Designing a nanobody against GutM

A lysine on a helix of GutM, a transcriptional regulator from Aeromonas, hydrogen-bonds to the backbone of the starting nanobody's CDR3 loop. Elsewhere in the site, aspartates lie among hydrophobic residues.

Target: MDSVNALIIVASGAWTLQMGFGFIQMQTFNKLIQKMAQCGDMKIGRSLGRFSSRVIVVFSHDHDGVIIDASIIKGRTVFARPNPFDAMIGQNVLNIHAVAMSGKFDKKTSEALRSAVS

Starting nanobody: QVQLQESGGGLVQAGGSLTLSCAVSGLISDLYRLGWFRQAPGKEREFVAAITLENGETYYTDSVKGRFTISRDNAKNTVFLQMNSLKPEDTAVYYCAARPKYDFFFSTLLLPIFYWGQGTQVTVSS

Backbone model:
């Protein structure tokens, strides 16, 4: 087997796997959003920048603005997945800007929180 | 896969106390957070309190802070809501709720976002 054909096979396999994981990640995120929206009103925020790690925060809140469920997604790859973001549970959405500016969170997370409520 | 059974509701005078219990059965290892919601007549269901199973952190809505305490008994797989200084505004059907763990490939596609109990009535008379 010549080395050019071997490189093509490996690159094609890697590309196919990456597309497969990207599809799964997108479907998982969409399903999470749909499920959280069933429990209350949704807020979604994301950090800026296309060349650095991205932070996405997602939370749902009840009619009084009290956050009932929250998730954070960090990373740049198709393996980034939602993790719990419990620091927000019980907080009112009206207070999120102040919490984001408190210095408790890294820059990207603070950007995502401010984006969710702007 | 998970079943929640509330108990401990009833009629109590304002200023009184009640303890609600939620017995959890089934695949308890699949759960991440347990909590209580309530629904007053003619109103939407609202958050009351939650406890994270892994670390025991607790969360409360502002209207119940200092009056209600959520706790759990690991040996009996039971979550409690101790309600003190009850007000007529606390009158509602109280629901136990369970949040499944996050799972990238499986639980987010197959499981509900919350499992719910049937509810227990709490009535606070003035």
């Amino acid at each position: 087997m010549d080395s050019v054909n071997a490189l093509i096979i490996v690159a094609s396999g890697a590309w196919t796997l990456q597309m497969g994981f990207g599809f799964i990640q997108m479907q998982t995120f969409n399903k999470l959003i749909q499920k959280m929206a069933q429990c209350g009103d949704m807020k979604i925020g994301r950090s800026l920048g296309r060349f650095s790690s991205r932070v996405i925060v997602v939370f749902s809140h009840d009619h009084d603005g009290v956050i009932i469920d929250a998730s954070i997604i960090k990373g740049r790859t198709v393996f980034a997945r939602p993790n719990p973001f419990d620091a927000m549970i019980g907080q009112n959405v009206l207070n999120i800007h102040a919490v984001a500016m408190s210095g408790k969170f890294d820059k990207k997370t603070s950007e995502a929180l401010r984006s969710a409520v702007s | 896969q998970v079943q929640l059974q509330e108990s401990g509701g009833g009629l109590v005078q304002a200023g009184g106390s009640l303890t609600l219990s939620c017995a959890v059965s089934g695949l308890i290892s699949d759960l991440y957070r347990l909590g209580w919601f309530r629904q007053a007549p003619g109103k939407e269901r609202e958050f009351v309190a939650a406890i994270t199973l892994e670390n025991g952190e607790t969360y409360y809505t502002d209207s119940v802070k200092g009056r209600f305490t959520i706790s759990r008994d690991n040996a009996k797989n039971t979550v409690f809501l101790q309600m003190n200084s009850l007000k007529p505004e606390d009158t509602a059907v109280y629901y136990c709720a369970a949040r499944p763990k996050y799972d990238f490939f499986f639980s987010t596609l197959l499981l509900p976002i919350f499992y719910w109990g049937q509810g227990t009535q709490v009535t606070v008379s003035s």

That lysine is K35. Numbering is sequential along each chain, with no antibody scheme, and every mutation is in the nanobody. All structures and outcomes here are computed predictions, untested by experiment.

What does S to D at position 107, in CDR3, do?

Prediction: The mutation is predicted to be strongly deleterious. The serine's backbone hydrogen-bonds to target K35, and although aspartate might seem to suit a lysine, the candidate finds no reliable pose. The contacts do not explain why.

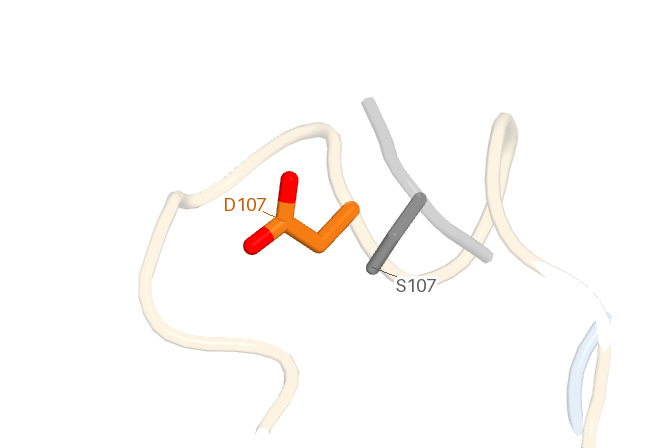
S to D at position 107, with the old side chain gray, the new one orange and no target residue near enough to be drawn in blue. Dashes in these pictures mark polar contacts in a single prediction; the text counts only contacts that most of the models share.

What if S to D at position 107 comes with F to I at position 105?

Prediction: The pair underperforms in silico. F105 originally rests against target F21 and I24, but this candidate cannot be placed confidently. The aspartate alone could account for that.

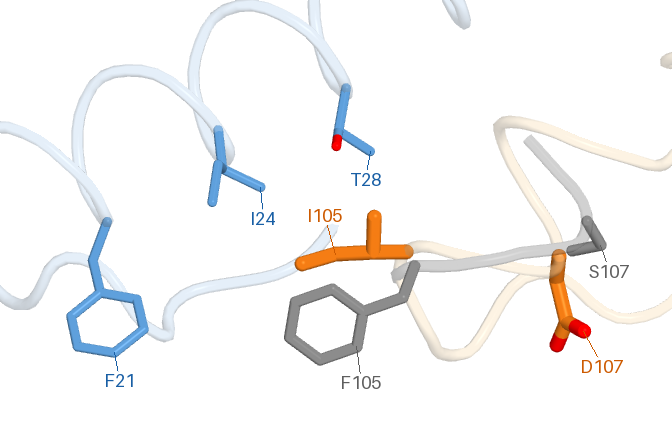
F to I at position 105 and S to D at position 107, with target F21, I24 and T28.

How about L to F at position 111, also in CDR3?

Prediction: This is predicted to weaken binding. L111 bonds to target K35 through its backbone, and with phenylalanine the pose becomes uncertain. The ring may crowd the helix.

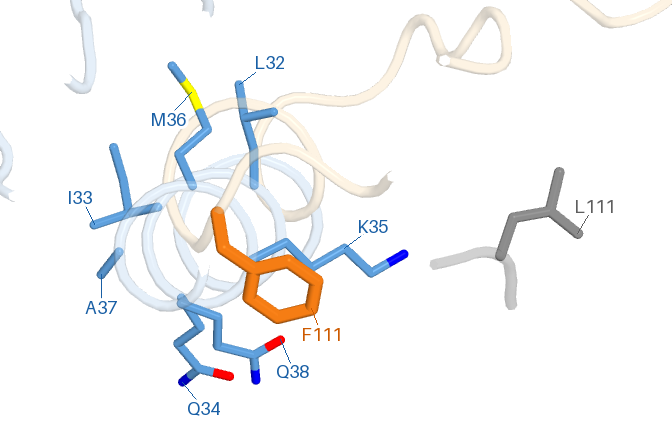
L to F at position 111, overlaid on the earlier pose, with target L32 through Q38.

What follows from Y to V at position 32, in CDR1, plus L to Y at position 110, in CDR3?

Prediction: The combination is predicted to be neutral. Valine gives up tyrosine's contacts with target P84 and D86, while either residue at 110 only grazes target K35. Nanobody Y102 also loses contacts, so the unchanged outcome is hard to explain.

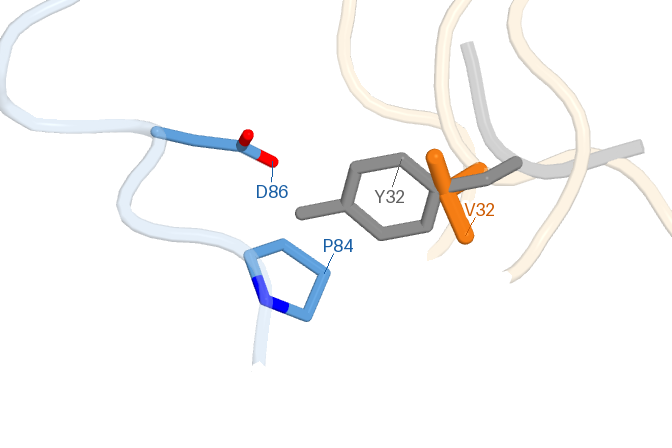
Y to V at position 32, with target P84 and D86.

And F to V at position 114, late in CDR3?

Prediction: The candidate underperforms badly in silico. Phenylalanine lies against target C39 and D69, whereas valine yields no dependable pose, perhaps because it is too short to fill that space.

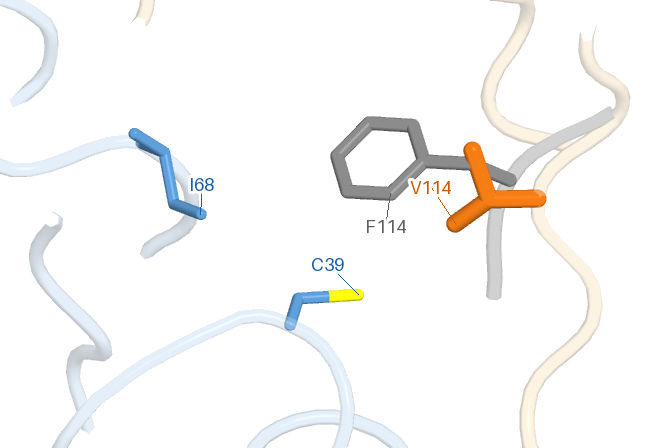
F to V at position 114, overlaid on the earlier pose, with target C39 and I68.

How does F to L at position 105 fare?

Prediction: Predicted binding is essentially unchanged. Leucine keeps target I24 and trades F21 for T28, while nanobody F104 loses its backbone bond to T28. A ring appears unnecessary here, though the starting design remains the running best.

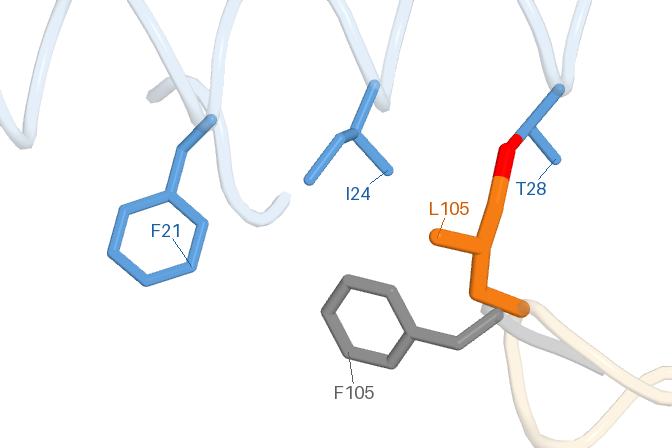
F to L at position 105, with target F21, I24 and T28.

What about Y to R at position 32?

Prediction: The mutation is predicted to be beneficial and is carried forward. Arginine still leans on target P84 and replaces the hydrogen bond to D86 with a salt bridge, a charge pairing that plausibly explains the gain. In CDR3, L109 gains a backbone bond to target K35, while F104 and T108 let go of target T28.

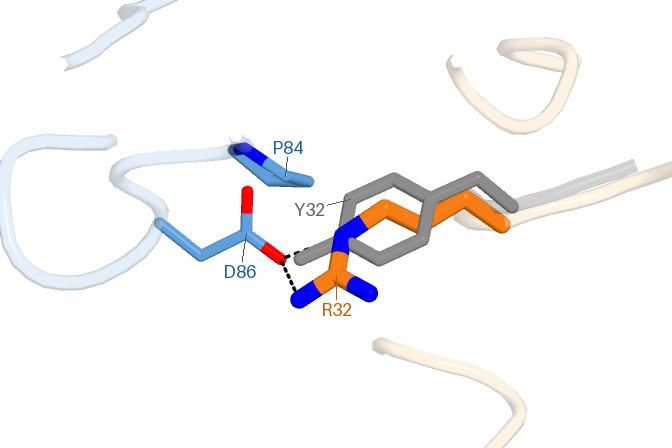
Y to R at position 32, with target P84 and D86.

Next door in CDR1, what does R to L at position 33 do?

Prediction: It is predicted to weaken binding sharply. R33 forms salt bridges with target D69 and D86, hydrogen-bonds to the I68 backbone and touches I89. Leucine cannot supply the polar interactions, which probably explains why no convincing pose emerges.

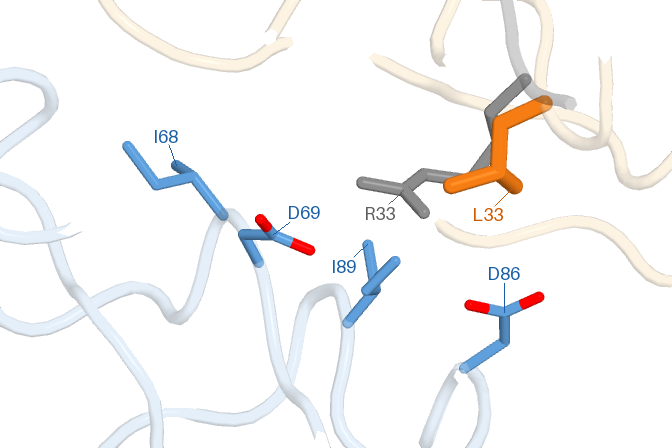
R to L at position 33, with target I68, D69, D86 and I89.

What of R to K at position 33 with I to F at position 113, in CDR3?

Prediction: This candidate greatly underperforms the running best in silico, and its placement is uncertain. Lysine keeps the charge but may miss arginine's spread of hydrogen bonds. Phenylalanine may also fit poorly where isoleucine meets target K35, M36 and C39. The effects cannot be separated.

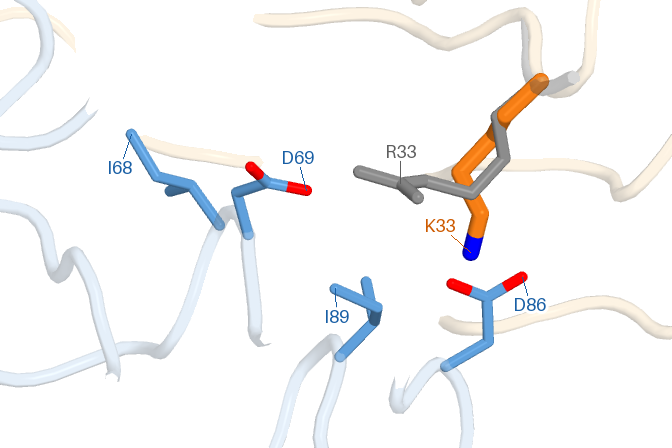
R to K at position 33, overlaid on the earlier pose, with target I68, D69, D86 and I89.

What happens when CDR3 takes F to G at position 106, S to D at position 107 and T to V at position 108?

Prediction: Together they are predicted to strengthen binding, and all are kept. The old residues make little contact. Now V108 sits against target K35 and bonds to it through the backbone, while G106 and D107 brush target R81 and T28, respectively. Glycine's flexibility may let the loop accommodate the previously deleterious aspartate, but no single mutation can be credited.

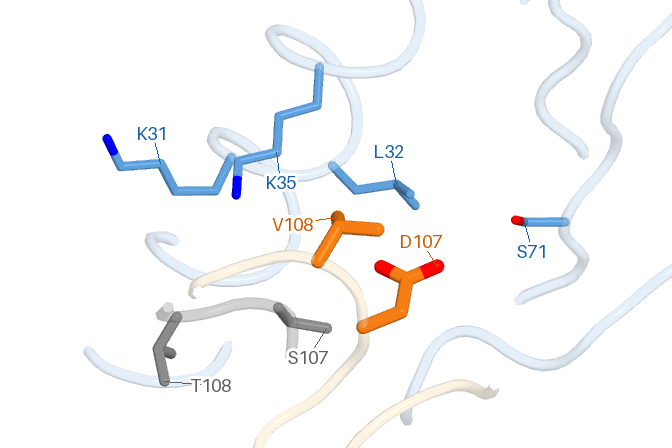
T to V at position 108 and S to D at position 107, with the old binder overlaid on the new pose beside target K31, L32, K35 and S71.

Does F to E at position 104, in the same loop, matter?

Prediction: It is predicted to be neutral, so the running best stands. By now phenylalanine only skims target R81, so there is probably little to lose. Glutamate finds no lasting partner, and nanobody L109 loses its backbone bond to target K35.

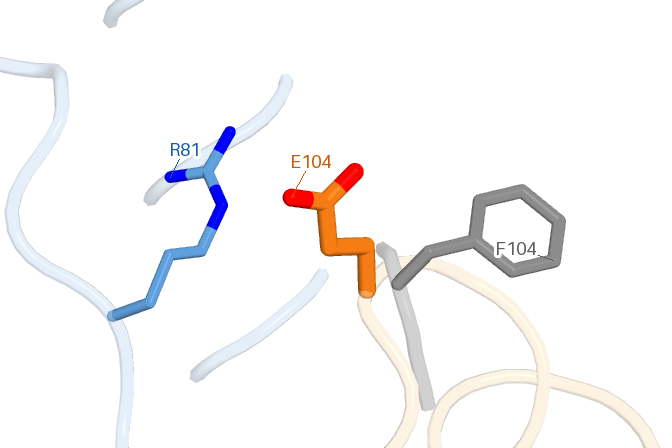
F to E at position 104, with target R81.

How about R to G at position 33 with Y to I at position 59, in CDR2?

Prediction: The pair is predicted to be highly deleterious, with no trustworthy pose. Glycine removes the salt bridges to target D69 and D86, and isoleucine replaces a ring lying on D86 and I89. Either could contribute.

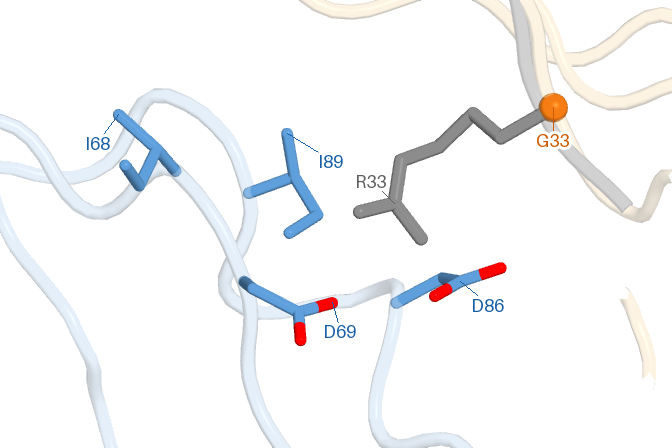
R to G at position 33, overlaid on the earlier pose, with target I68, D69, D86 and I89.

What comes of T to V at position 52, in CDR2, with L to G at position 111?

Prediction: The candidate outperforms the running best in silico and replaces it. Valine exchanges a hydrogen bond to target D86 for packing, glycine retains the backbone bond to target K35, and nanobody Y59 now reaches target A87. The fit may be closer, though neither mutation is tested alone.

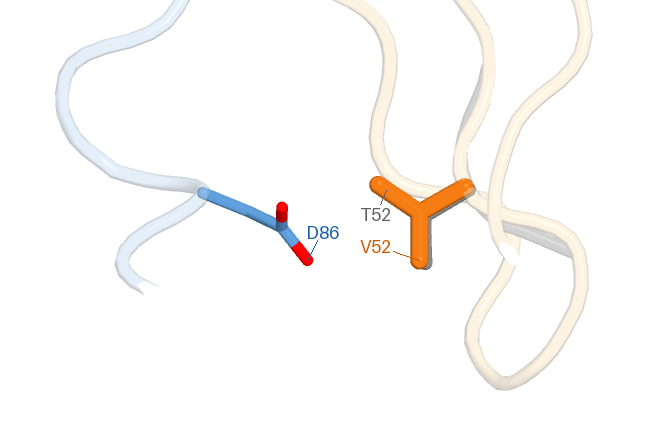
T to V at position 52, with target D86.

And V to I at position 108 with I to W at position 113?

Prediction: Binding is predicted to weaken. Tryptophan keeps isoleucine's partners, adding target L32 and a hydrogen bond to D69. However, position 108 loses target K35, and nanobody Y102 and F104 lose hydrogen bonds to target A70 and R81, respectively. The extra bulk may displace the loop.

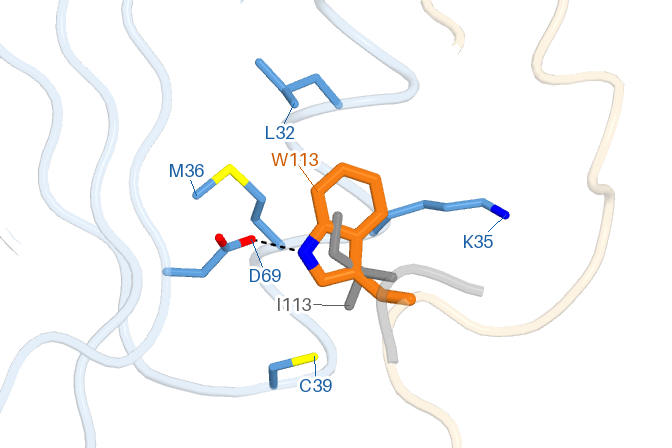
I to W at position 113, with target L32, K35, M36, C39 and D69.

What if I to W at position 113 comes instead with V to R at position 52 and G to S at position 106?

Prediction: In silico, this candidate underperforms by a wide margin. R52 gains a salt bridge to target D86, and tryptophan again reaches target L32 and D69. Yet serine loses glycine's light contacts, nanobody Y59 leaves target A87, and nanobody Y102 loses its A70 bond and N83 contact on the target. Tryptophan is a recurring suspect, but is never isolated.

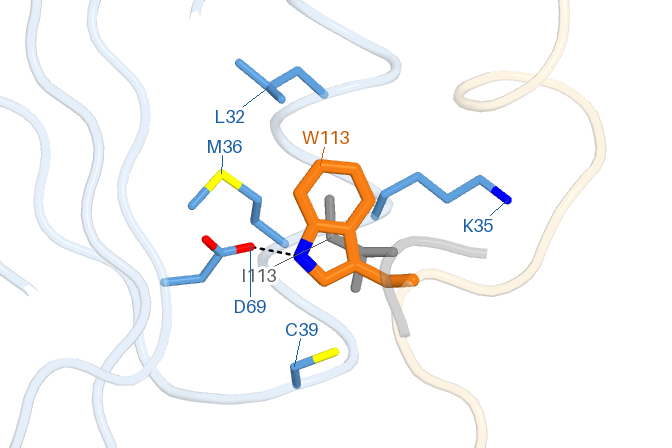
I to W at position 113, beside target L32, K35, M36, C39 and D69.

What do Y to L at position 59 and Y to S at position 102, in CDR3, bring?

Prediction: They are predicted to weaken binding greatly, leaving the pose unresolved. Y59 covers target D86, A87 and I89. Y102 hydrogen-bonds to target S71 and the A70 backbone and lies along P82, N83 and P84. Smaller side chains probably cannot span these surfaces, although each mutation's share is unknown.

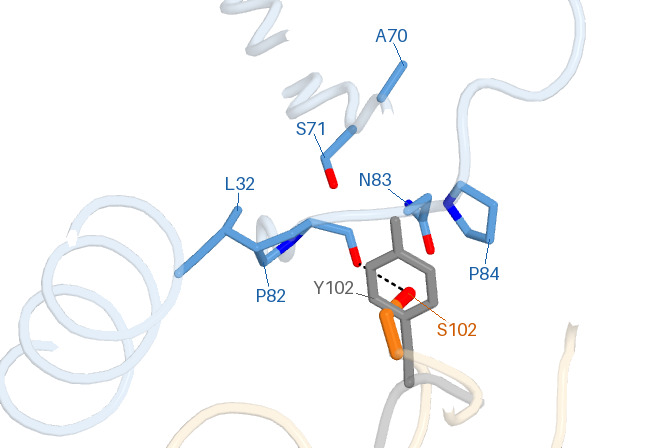
Y to S at position 102, with target A70, S71 and P82 through P84.

The overall best design far outperforms the start in silico and has a confidently predicted interface. Its new residues are R32, V52, G106, D107, V108 and G111.

Final nanobody: QVQLQESGGGLVQAGGSLTLSCAVSGLISDLRRLGWFRQAPGKEREFVAAIVLENGETYYTDSVKGRFTISRDNAKNTVFLQMNSLKPEDTAVYYCAARPKYDFFGDVLLGPIFYWGQGTQVTVSS

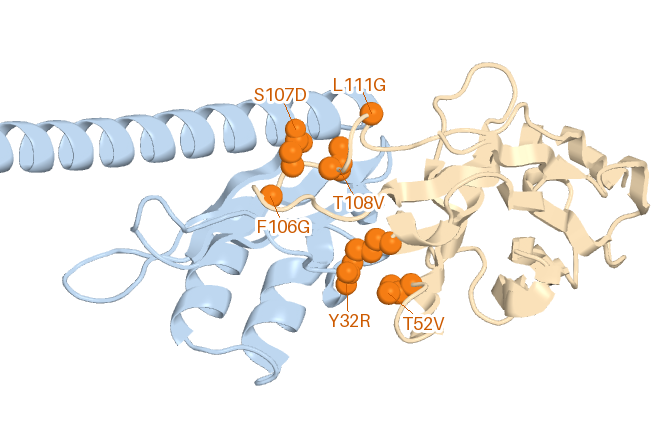
The final complex, with the target pale blue, the nanobody pale orange and the side chains that differ from the start as orange spheres.

What, then, does GutM want from a binder? The predictions favor arginines at nanobody positions 32 and 33 facing target D86, with R33 and R99 pairing with target D69. They favor keeping tyrosines at 59 and 102 against the target's P82 to I89 stretch, and isoleucine at 113 and phenylalanine at 114 beside target C39. Framework F37 and F47 cover target I68, although neither is varied.

Around target K35, the favored CDR3 offers valine packing at 108, a backbone bond from glycine at 111 and, in the final complex, a salt bridge from D107. That aspartate is favored only alongside G106 and V108. Positions 104 and 105 each tolerate a substitution. The predictions argue against replacing R33, shrinking F114 or the tyrosine pair, and putting large rings at 111 or 113, though the evidence at 113 comes only from combined mutations.